Target, the sulfur carrier protein ThiS from Bacteroidota: MEILLNNKPDKIEGFKKLTVKELLNLKKYTYKMLIVRVNDKTVKSDDYEKTYIKEGDNVAVIHLMTGG

Starting nanobody: QVQLVESGGGSVQAGGSLRLSCAASGSTFKILARGWFRQAPGKEREGVAALLLDVDEAYYANSVKGRFTVSLDNAKNTVYLQMNSLKPEDTALYYCAAFVARISRGGSQDFDLYWGQGTQVTVSA

Predicted starting complex, target first:
Amino acid sequence: MEILLNNKPDKIEGFKKLTVKELLNLKKYTYKMLIVRVNDKTVKSDDYEKTYIKEGDNVAVIHLMTGG
Amino acid sequence: QVQLVESGGGSVQAGGSLRLSCAASGSTFKILARGWFRQAPGKEREGVAALLLDVDEAYYANSVKGRFTVSLDNAKNTVYLQMNSLKPEDTALYYCAAFVARISRGGSQDFDLYWGQGTQVTVSA
Repeated sequence: MEILLNNKPDKIEGFKKLTVKELLNLKKYTYKMLIVRVNDKTVKSDDYEKTYIKEGDNVAVIHLMTGG
Repeated sequence: QVQLVESGGGSVQAGGSLRLSCAASGSTFKILARGWFRQAPGKEREGVAALLLDVDEAYYANSVKGRFTVSLDNAKNTVYLQMNSLKPEDTALYYCAAFVARISRGGSQDFDLYWGQGTQVTVSA
């Protein structure tokens, strides 16, 4: 499937949909202090495992301060 | 388009408390997150705490968990950092920051990061 990830097209092989948690693991976004947004909605960390990403979704993963 | 002003820094003995304030002005309607960062001499700036405004979720560095609390006063556009049980290792220049969404056609996934000028916190043994 293909999504917009941090304003860039990103092709994710082998999925029709995946959870936010699965995306973070796949992309190795394992840092603390993340903002995750799906289609202009912020996703709480407790909801990562139950929030789904599908074809054409607009996803942002923002690390709050990696040192500038 | 966002201006941030920190206040509340100062000197305190170990075990003491301080409350930092960060007032925001300008185009504040698109602020998604407010954060506190610190930089000690000779070290890189590090994240201390952050508040995700639209879901009211807070994050803390492991070194400050249980001692620091971030909160927001919407009426004043001011975020606070309550710092308790202060240690000499907390001595640093503290900055607040804002993650601001840009308005764009088709989405709001572009972001800018704005910084205040910092407020000094000194904790003596």

The site centers on target strands bearing hydrophobic Ile35, Ala60 and Ile62 beside positively charged Arg37. Surrounding target loops supply polar Asn7, Asp40, Thr42, Lys44 and Asn58, along with nonpolar Met33, Leu64 and Met65. The nanobody meets this surface with its three binding loops, CDR1, CDR2 and CDR3, and part of its framework. Numbering runs sequentially along each chain and follows no antibody scheme.

All structures and binding effects here are computed, not measured. Each variant changes the template, meaning the best nanobody so far, and is compared with it.

## Position 54

Changing aspartate 54 to glutamate in CDR2 gives a predicted gain. Like the aspartate, Glu54 forms a salt bridge with target Arg37 and a hydrogen bond to target Thr42, but it also packs against that threonine. The extra methylene probably adds contact while keeping the charge well placed. This variant becomes the template.

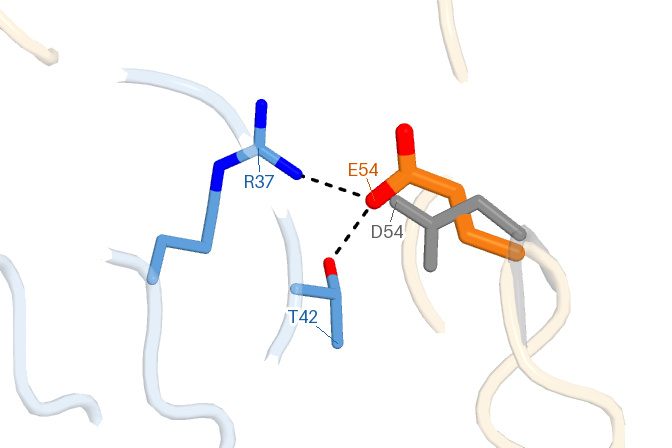
Aspartate 54 to glutamate near target Arg37 and Thr42, with the old side chain gray, the new one orange and target residues blue. Here and below, any dashes link polar atoms that lie close in one sampled model; the text counts only contacts that most of the models share.

## Position 108

Serine 108 to glutamate, in CDR3, leaves predicted binding about level. Where the serine only grazes target Asn7, the glutamate packs against it and forms a hydrogen bond. However, binder Gly107 and Gln109 give up backbone hydrogen bonds to target Asn58 and Asn7, respectively. The loop seems to trade contacts evenly, and the template stays.

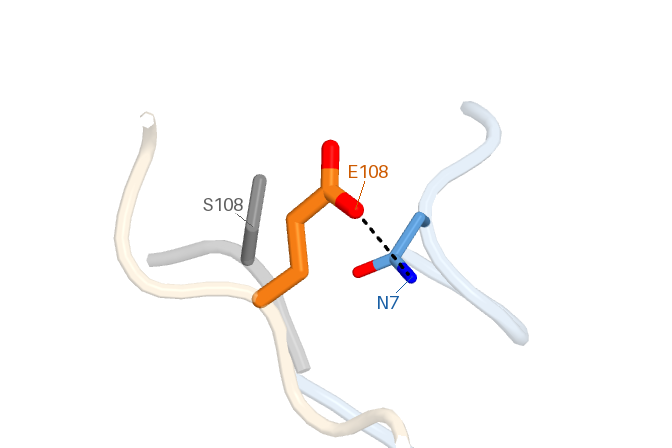
Serine 108 to glutamate beside target Asn7.

## Positions 59, 99 and 113

This variant combines tyrosine 59 to leucine in CDR2 with phenylalanine 99 to tryptophan and leucine 113 to arginine in CDR3. It comes out ahead in the prediction.

Binder Leu59 still rests on target Met33, without the tyrosine's hydrogen bond to the target Leu34 backbone. Binder Trp99 keeps target Leu64 but loses Ile35 and Ile62. Position 113, previously without a lasting contact, now hydrogen bonds to the backbone of target Met65 and Thr66. Arginine's reach may help, but the credit cannot be divided. All three changes carry forward.

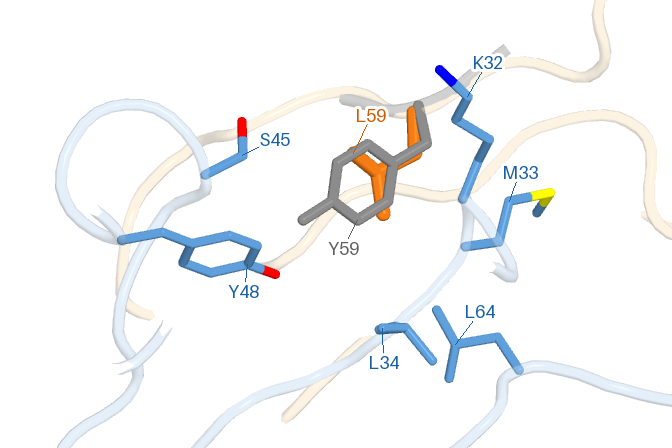
Tyrosine 59 to leucine near target Met33 and Leu34.

## Positions 52 and 107

Leucine 52 to phenylalanine in CDR2, with glycine 107 to glutamine in CDR3, brings a large predicted loss. In the template, Leu52 lies against target Ile35, and the Gly107 backbone hydrogen bonds to target Asn58. The variant yields no reliable complex to inspect. The ring might crowd the interface, or the loop might need glycine's flexibility. Neither change is kept.

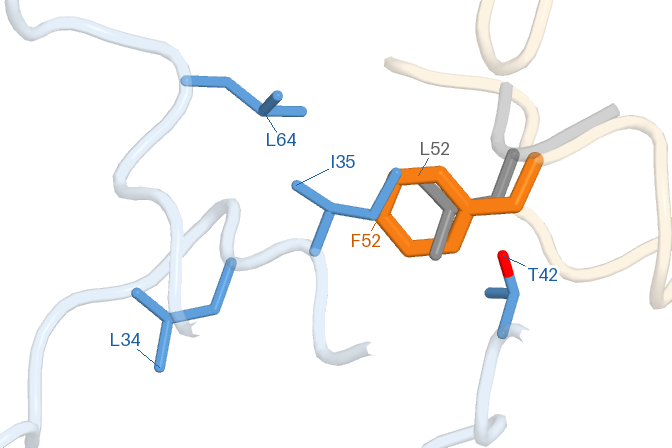
Leucine 52 to phenylalanine near target Leu34, Ile35, Thr42 and Leu64.

## Positions 109 and 111

With glutamine 109 to arginine and phenylalanine 111 to tyrosine, both in CDR3, the nanobody is predicted to bind better. Arg109 gives up the glutamine's hydrogen bonds to target Arg37 and Asn58, keeps its backbone bond to target Asn7, and gains a salt bridge with target Asp40. The ring at 111, which in the template packs only on target Ile62, now covers Arg37 and Ala60 too. Either the charge pairing or the wider packing could be responsible, and both changes join the template.

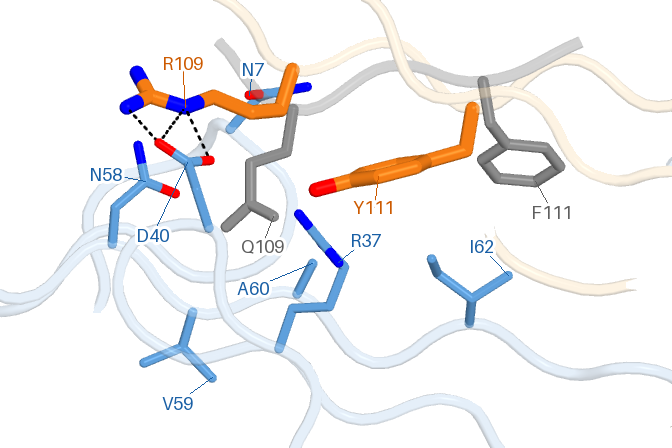
Glutamine 109 to arginine and phenylalanine 111 to tyrosine near target Asn7, Arg37, Asp40, Ala60 and Ile62.

## Positions 99 and 109

Tryptophan 99 to arginine together with arginine 109 to leucine comes out behind in the prediction. Binder Arg99 leaves target Leu64 for Ile35 and Ile62, and hydrogen bonds to the backbone of target His63 and Thr66. Binder Leu109 retains only the backbone bond to target Asn7. Losing the Asp40 salt bridge, or placing a charge against hydrophobic side chains, may outweigh the new bonds. The template stands.

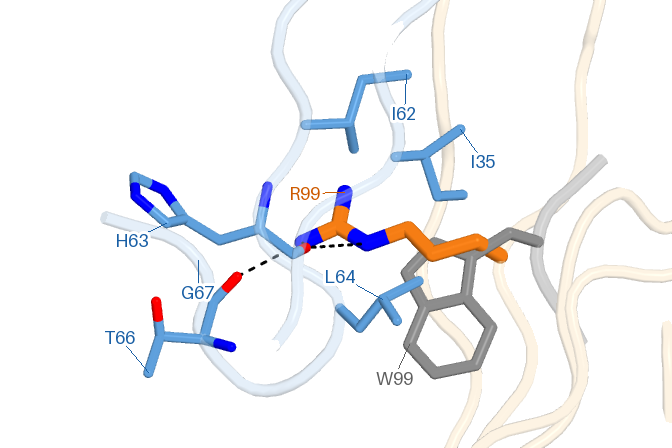
Tryptophan 99 to arginine near target Ile35, Ile62, His63 and Thr66.

## Position 99

Tryptophan 99 to isoleucine makes little difference to predicted binding. Both side chains pack against target Leu64, and binder Arg113 picks up a hydrogen bond to the target His63 backbone. A medium-sized hydrophobic residue apparently serves as well as the large ring. The template keeps Trp99.

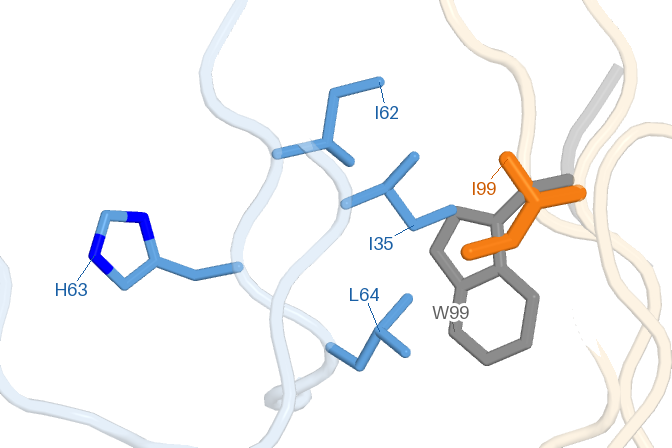
Tryptophan 99 to isoleucine near target Ile35, Ile62 and Leu64.

## Positions 52 and 99

A large predicted loss follows leucine 52 to proline with tryptophan 99 to alanine. The proline loses the leucine's hold on target Ile35, and the alanine hardly reaches target Leu64. Binder Glu57 also comes near the similarly charged target Asp46. Shrinking both side chains probably leaves the hydrophobic patch poorly covered, and proline may strain CDR2. Both changes are dropped.

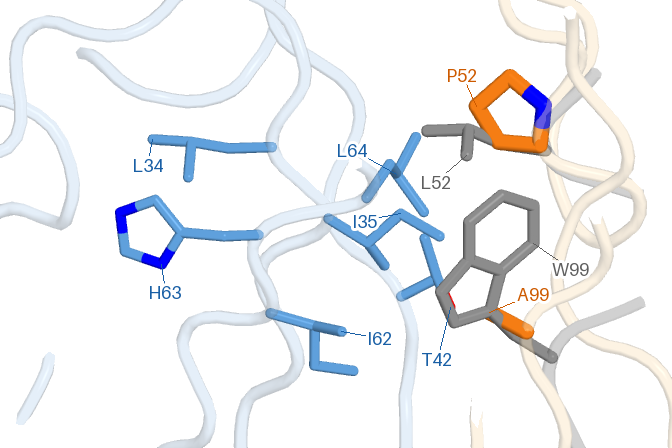
Leucine 52 to proline and tryptophan 99 to alanine near target Ile35 and Leu64.

## Position 108 again

Serine 108 to valine is predicted to bind worse. The serine only brushes target Asn7, whereas the valine packs on target Arg37. Meanwhile binder Arg109 loses its salt bridge with target Asp40, and binder Tyr111 loses contact with Arg37. In this setting, the new contact appears to displace more useful ones. Ser108 stays.

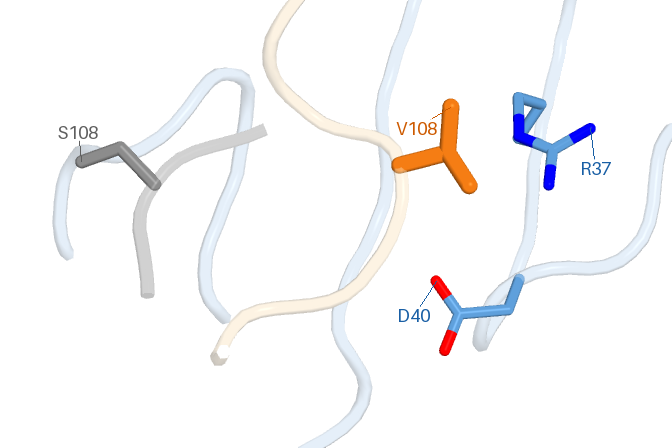
Serine 108 to valine near target Arg37 and Asp40, with the old binder laid onto the new pose.

## Position 54 again

Glutamate 54 to arginine falls far behind in the prediction. The salt bridge with target Arg37 and the contacts with target Thr42 vanish, and nothing steady replaces them. Binder Arg109 and Tyr111 also lose packing. As the only change, this reversal argues strongly for a negative charge opposite Arg37. The template retains Glu54.

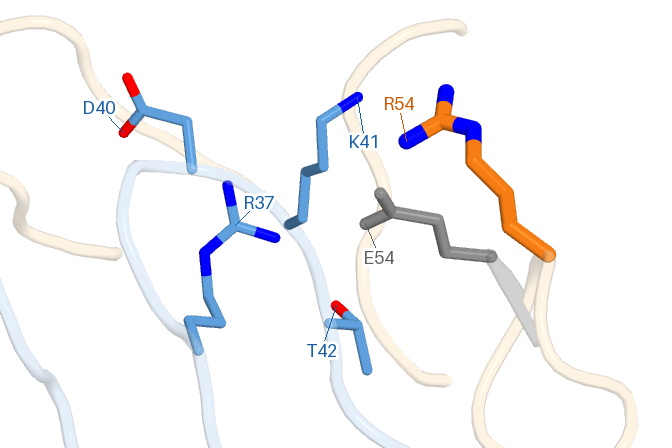
Glutamate 54 to arginine near target Arg37 and Thr42.

## Positions 32 and 109

Leucine 32 to tyrosine in CDR1, paired with arginine 109 to lysine, gives a predicted loss. The tyrosine extends the leucine's packing on target Arg37 to Ile35 and Ile62. The lysine, though still positive, forms no salt bridge with target Asp40 and scarcely meets target Asn7. It may lack arginine's reach and broad hydrogen-bonding tip, although the ring at 32 could also be a cost. Neither is adopted.

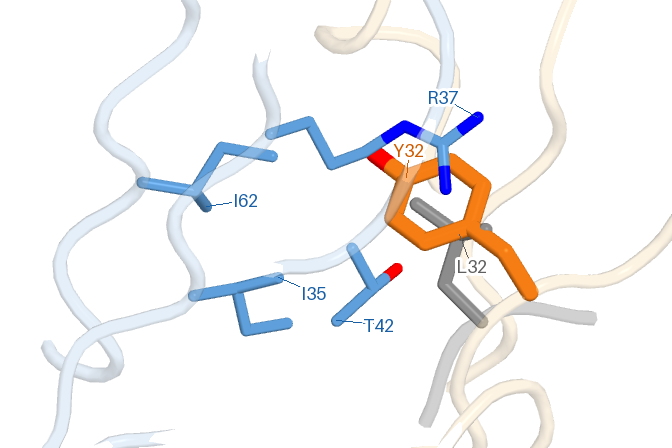
Leucine 32 to tyrosine near target Ile35, Arg37 and Ile62.

## Positions 32 and 54

The variant with leucine 32 to isoleucine and glutamate 54 to alanine comes out behind in the prediction. Binder Ile32 keeps contact with target Arg37 and adds Ile35, but Ala54 reaches neither Arg37 nor Thr42. The missing carboxylate is the likelier cause, given the earlier results at 54. The template is unchanged.

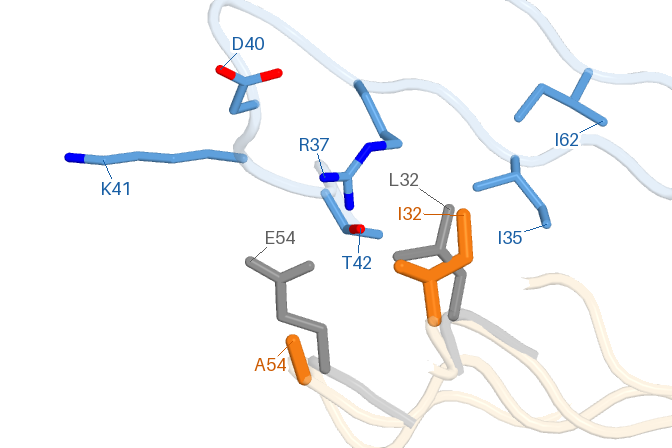
Leucine 32 to isoleucine and glutamate 54 to alanine near target Ile35, Arg37 and Thr42.

## Positions 100 and 101

Valine 100 to threonine and alanine 101 to valine, in CDR3, produce a predicted gain. Neither position steadily touches the target before or after. Elsewhere, binder Leu32 and Trp99 settle onto target Ile35, while binder Phe37, Leu52 and Tyr111 each lose some packing. The contacts do not explain the gain, which may come from the shape of the loop. This variant becomes the template.

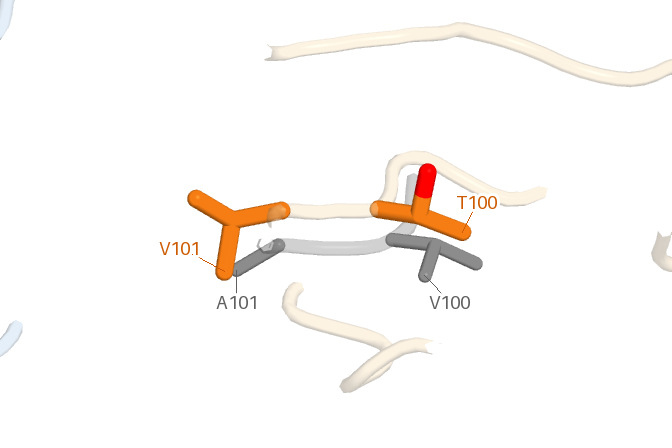
Valine 100 to threonine and alanine 101 to valine, with no target residue close enough to draw.

## Positions 55 and 109

Combining valine 55 to threonine in CDR2 with arginine 109 to leucine is predicted to bind far worse. Threonine, similar in shape to valine, still packs on target Thr42 and Lys44. Leucine keeps the backbone bond to target Asn7 but cannot pair with Asp40. That lost salt bridge is the clearest suspect, though a more polar residue at 55 may contribute. Both changes are discarded.

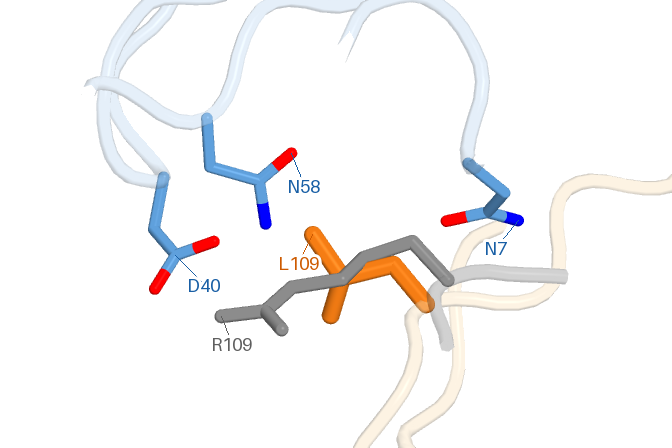
Arginine 109 to leucine near target Asn7, Asp40 and Asn58.

## Positions 108 and 113

Serine 108 to valine with arginine 113 to threonine comes out about even in the prediction. Valine now turns the serine's light touch on target Asn7 into packing and spares binder Arg109's salt bridge, perhaps explaining why it fares differently than before. Threonine loses the arginine's hydrogen bond to the target Met65 backbone and only skims target Thr66 and Gly67. The effects may be small or may cancel. The template stays.

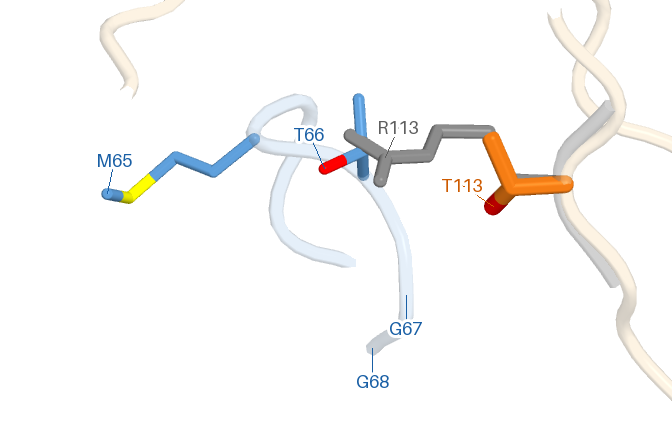
Arginine 113 to threonine near target Met65, Thr66 and Gly67.

## Positions 52 and 109

Leucine 52 to isoleucine plus arginine 109 to isoleucine leads to a large predicted loss. Binder Ile52 packs on target Ile35, which Leu52 only grazes in this template, while binder Trp99 loses that contact. Binder Ile109 holds the backbone bond to target Asn7 but leaves Asp40 without its salt bridge. The evidence again points toward Arg109, though it is not changed alone. The variant is set aside.

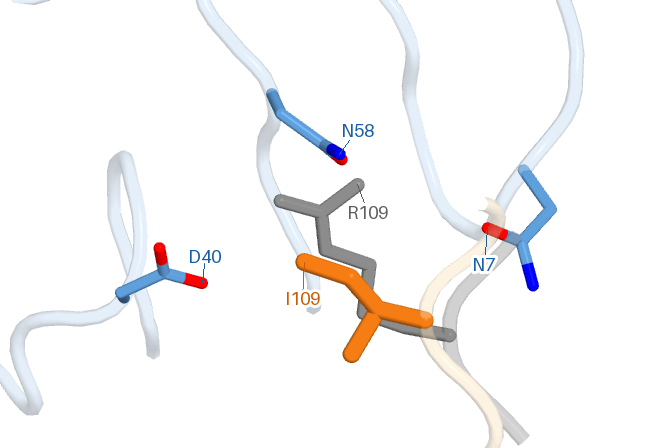
Arginine 109 to isoleucine near target Asn7, Asp40 and Asn58.

## Position 32

Leucine 32 to phenylalanine is predicted to bind worse. The ring keeps the leucine's contacts with target Ile35 and Arg37 and adds Ile62, while binder Trp99 loses Ile35. A bulkier residue may compete with its neighbors for the same patch, so wider contact need not mean a better fit. Leu32 remains.

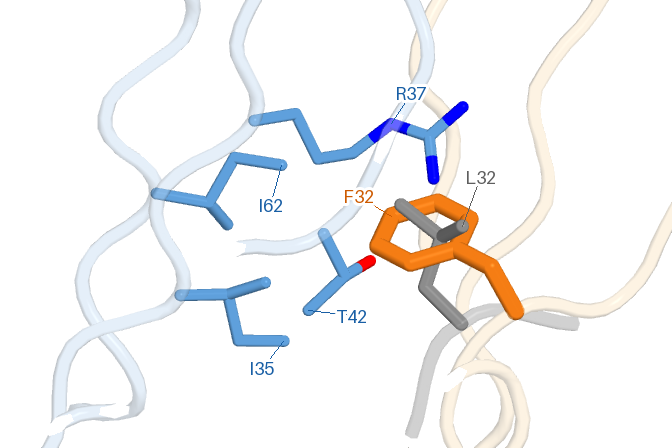
Leucine 32 to phenylalanine near target Ile35, Arg37 and Ile62.

## Positions 32 and 111

Leucine 32 to arginine with tyrosine 111 to arginine ends far behind in the prediction. Binder Arg32 exchanges packing on target Ile35 and Arg37 for a position near Arg37's positive charge. Binder Arg111 abandons the tyrosine's contacts with target Ala60 and Ile62, and the nanobody shifts on the target. Repulsion and lost hydrophobic contact probably both matter. The template is kept.

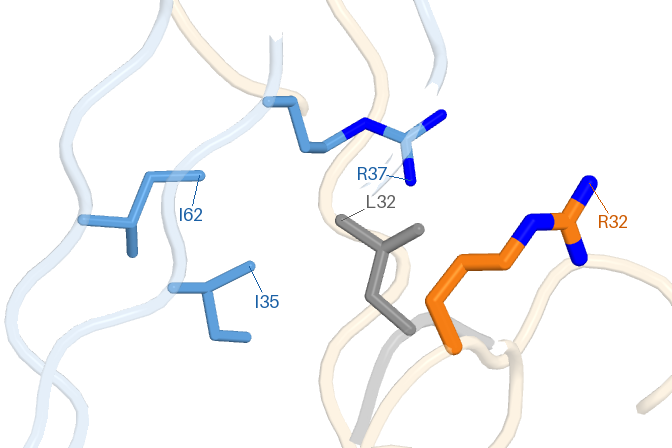
Leucine 32 to arginine near target Ile35, Arg37 and Ile62.

## Positions 32 and 55

Leucine 32 to glutamate and valine 55 to aspartate together give a large predicted loss. The original residues pack on the target, Leu32 against Ile35 and Arg37, and Val55 against Thr42 and Lys44. Acids might seem suited to that arginine and lysine, but no dependable binding arrangement emerges. These spots may need nonpolar packing more than opposite charges. Neither change carries forward.

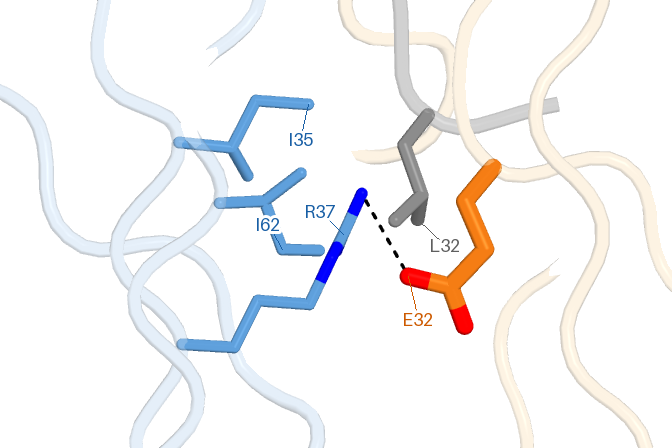
Leucine 32 to glutamate near target Ile35, Arg37 and Ile62.

## The resulting nanobody

The best design overall: QVQLVESGGGSVQAGGSLRLSCAASGSTFKILARGWFRQAPGKEREGVAALLLEVDEALYANSVKGRFTVSLDNAKNTVYLQMNSLKPEDTALYYCAAWTVRISRGGSRDYDRYWGQGTQVTVSA

It carries Glu54, Leu59, Trp99, Thr100, Val101, Arg109, Tyr111 and Arg113. It is predicted to bind far better than the starting nanobody, with a confidently modelled interface.

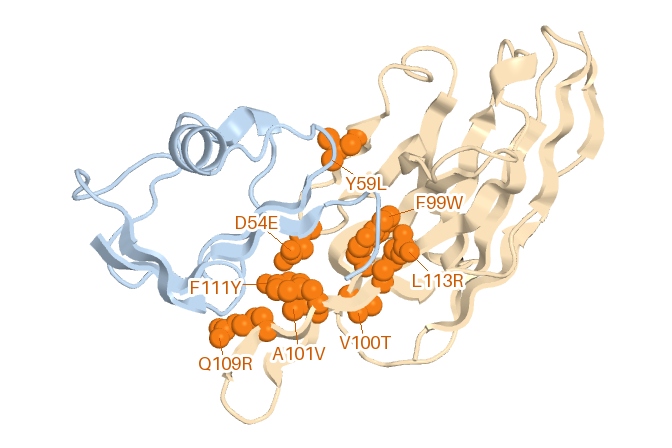
The whole final complex, with the target pale blue, the binder pale orange and side chains that differ from the start as orange spheres.

## What this target wants

The predictions favor two charge pairs: binder Glu54 with target Arg37, also touching Thr42, and binder Arg109 with target Asp40. The first is supported by single changes. The second is inferred from combinations, in which lysine, leucine and isoleucine all accompany predicted losses.

They also favor nonpolar cover for the target's hydrophobic surface: leucine at binder position 32 against Ile35 and the side of Arg37, tryptophan or isoleucine at 99 against Leu64, and an aromatic ring at 111 over Ala60 and Ile62. Binder Leu52 and Val55 are best retained, although neither is tested alone. At the edges, binder Glu57 hydrogen bonds to target Ser45 and binder Leu59 rests on target Met33. Binder Arg113 seems less essential, while Thr100 and Val101 appear to help indirectly as a pair.

The predictions disfavor added positive charge facing target Arg37, aromatic bulk at binder position 32, charged or very small residues in place of hydrophobic packing, and any new contact that costs either salt bridge.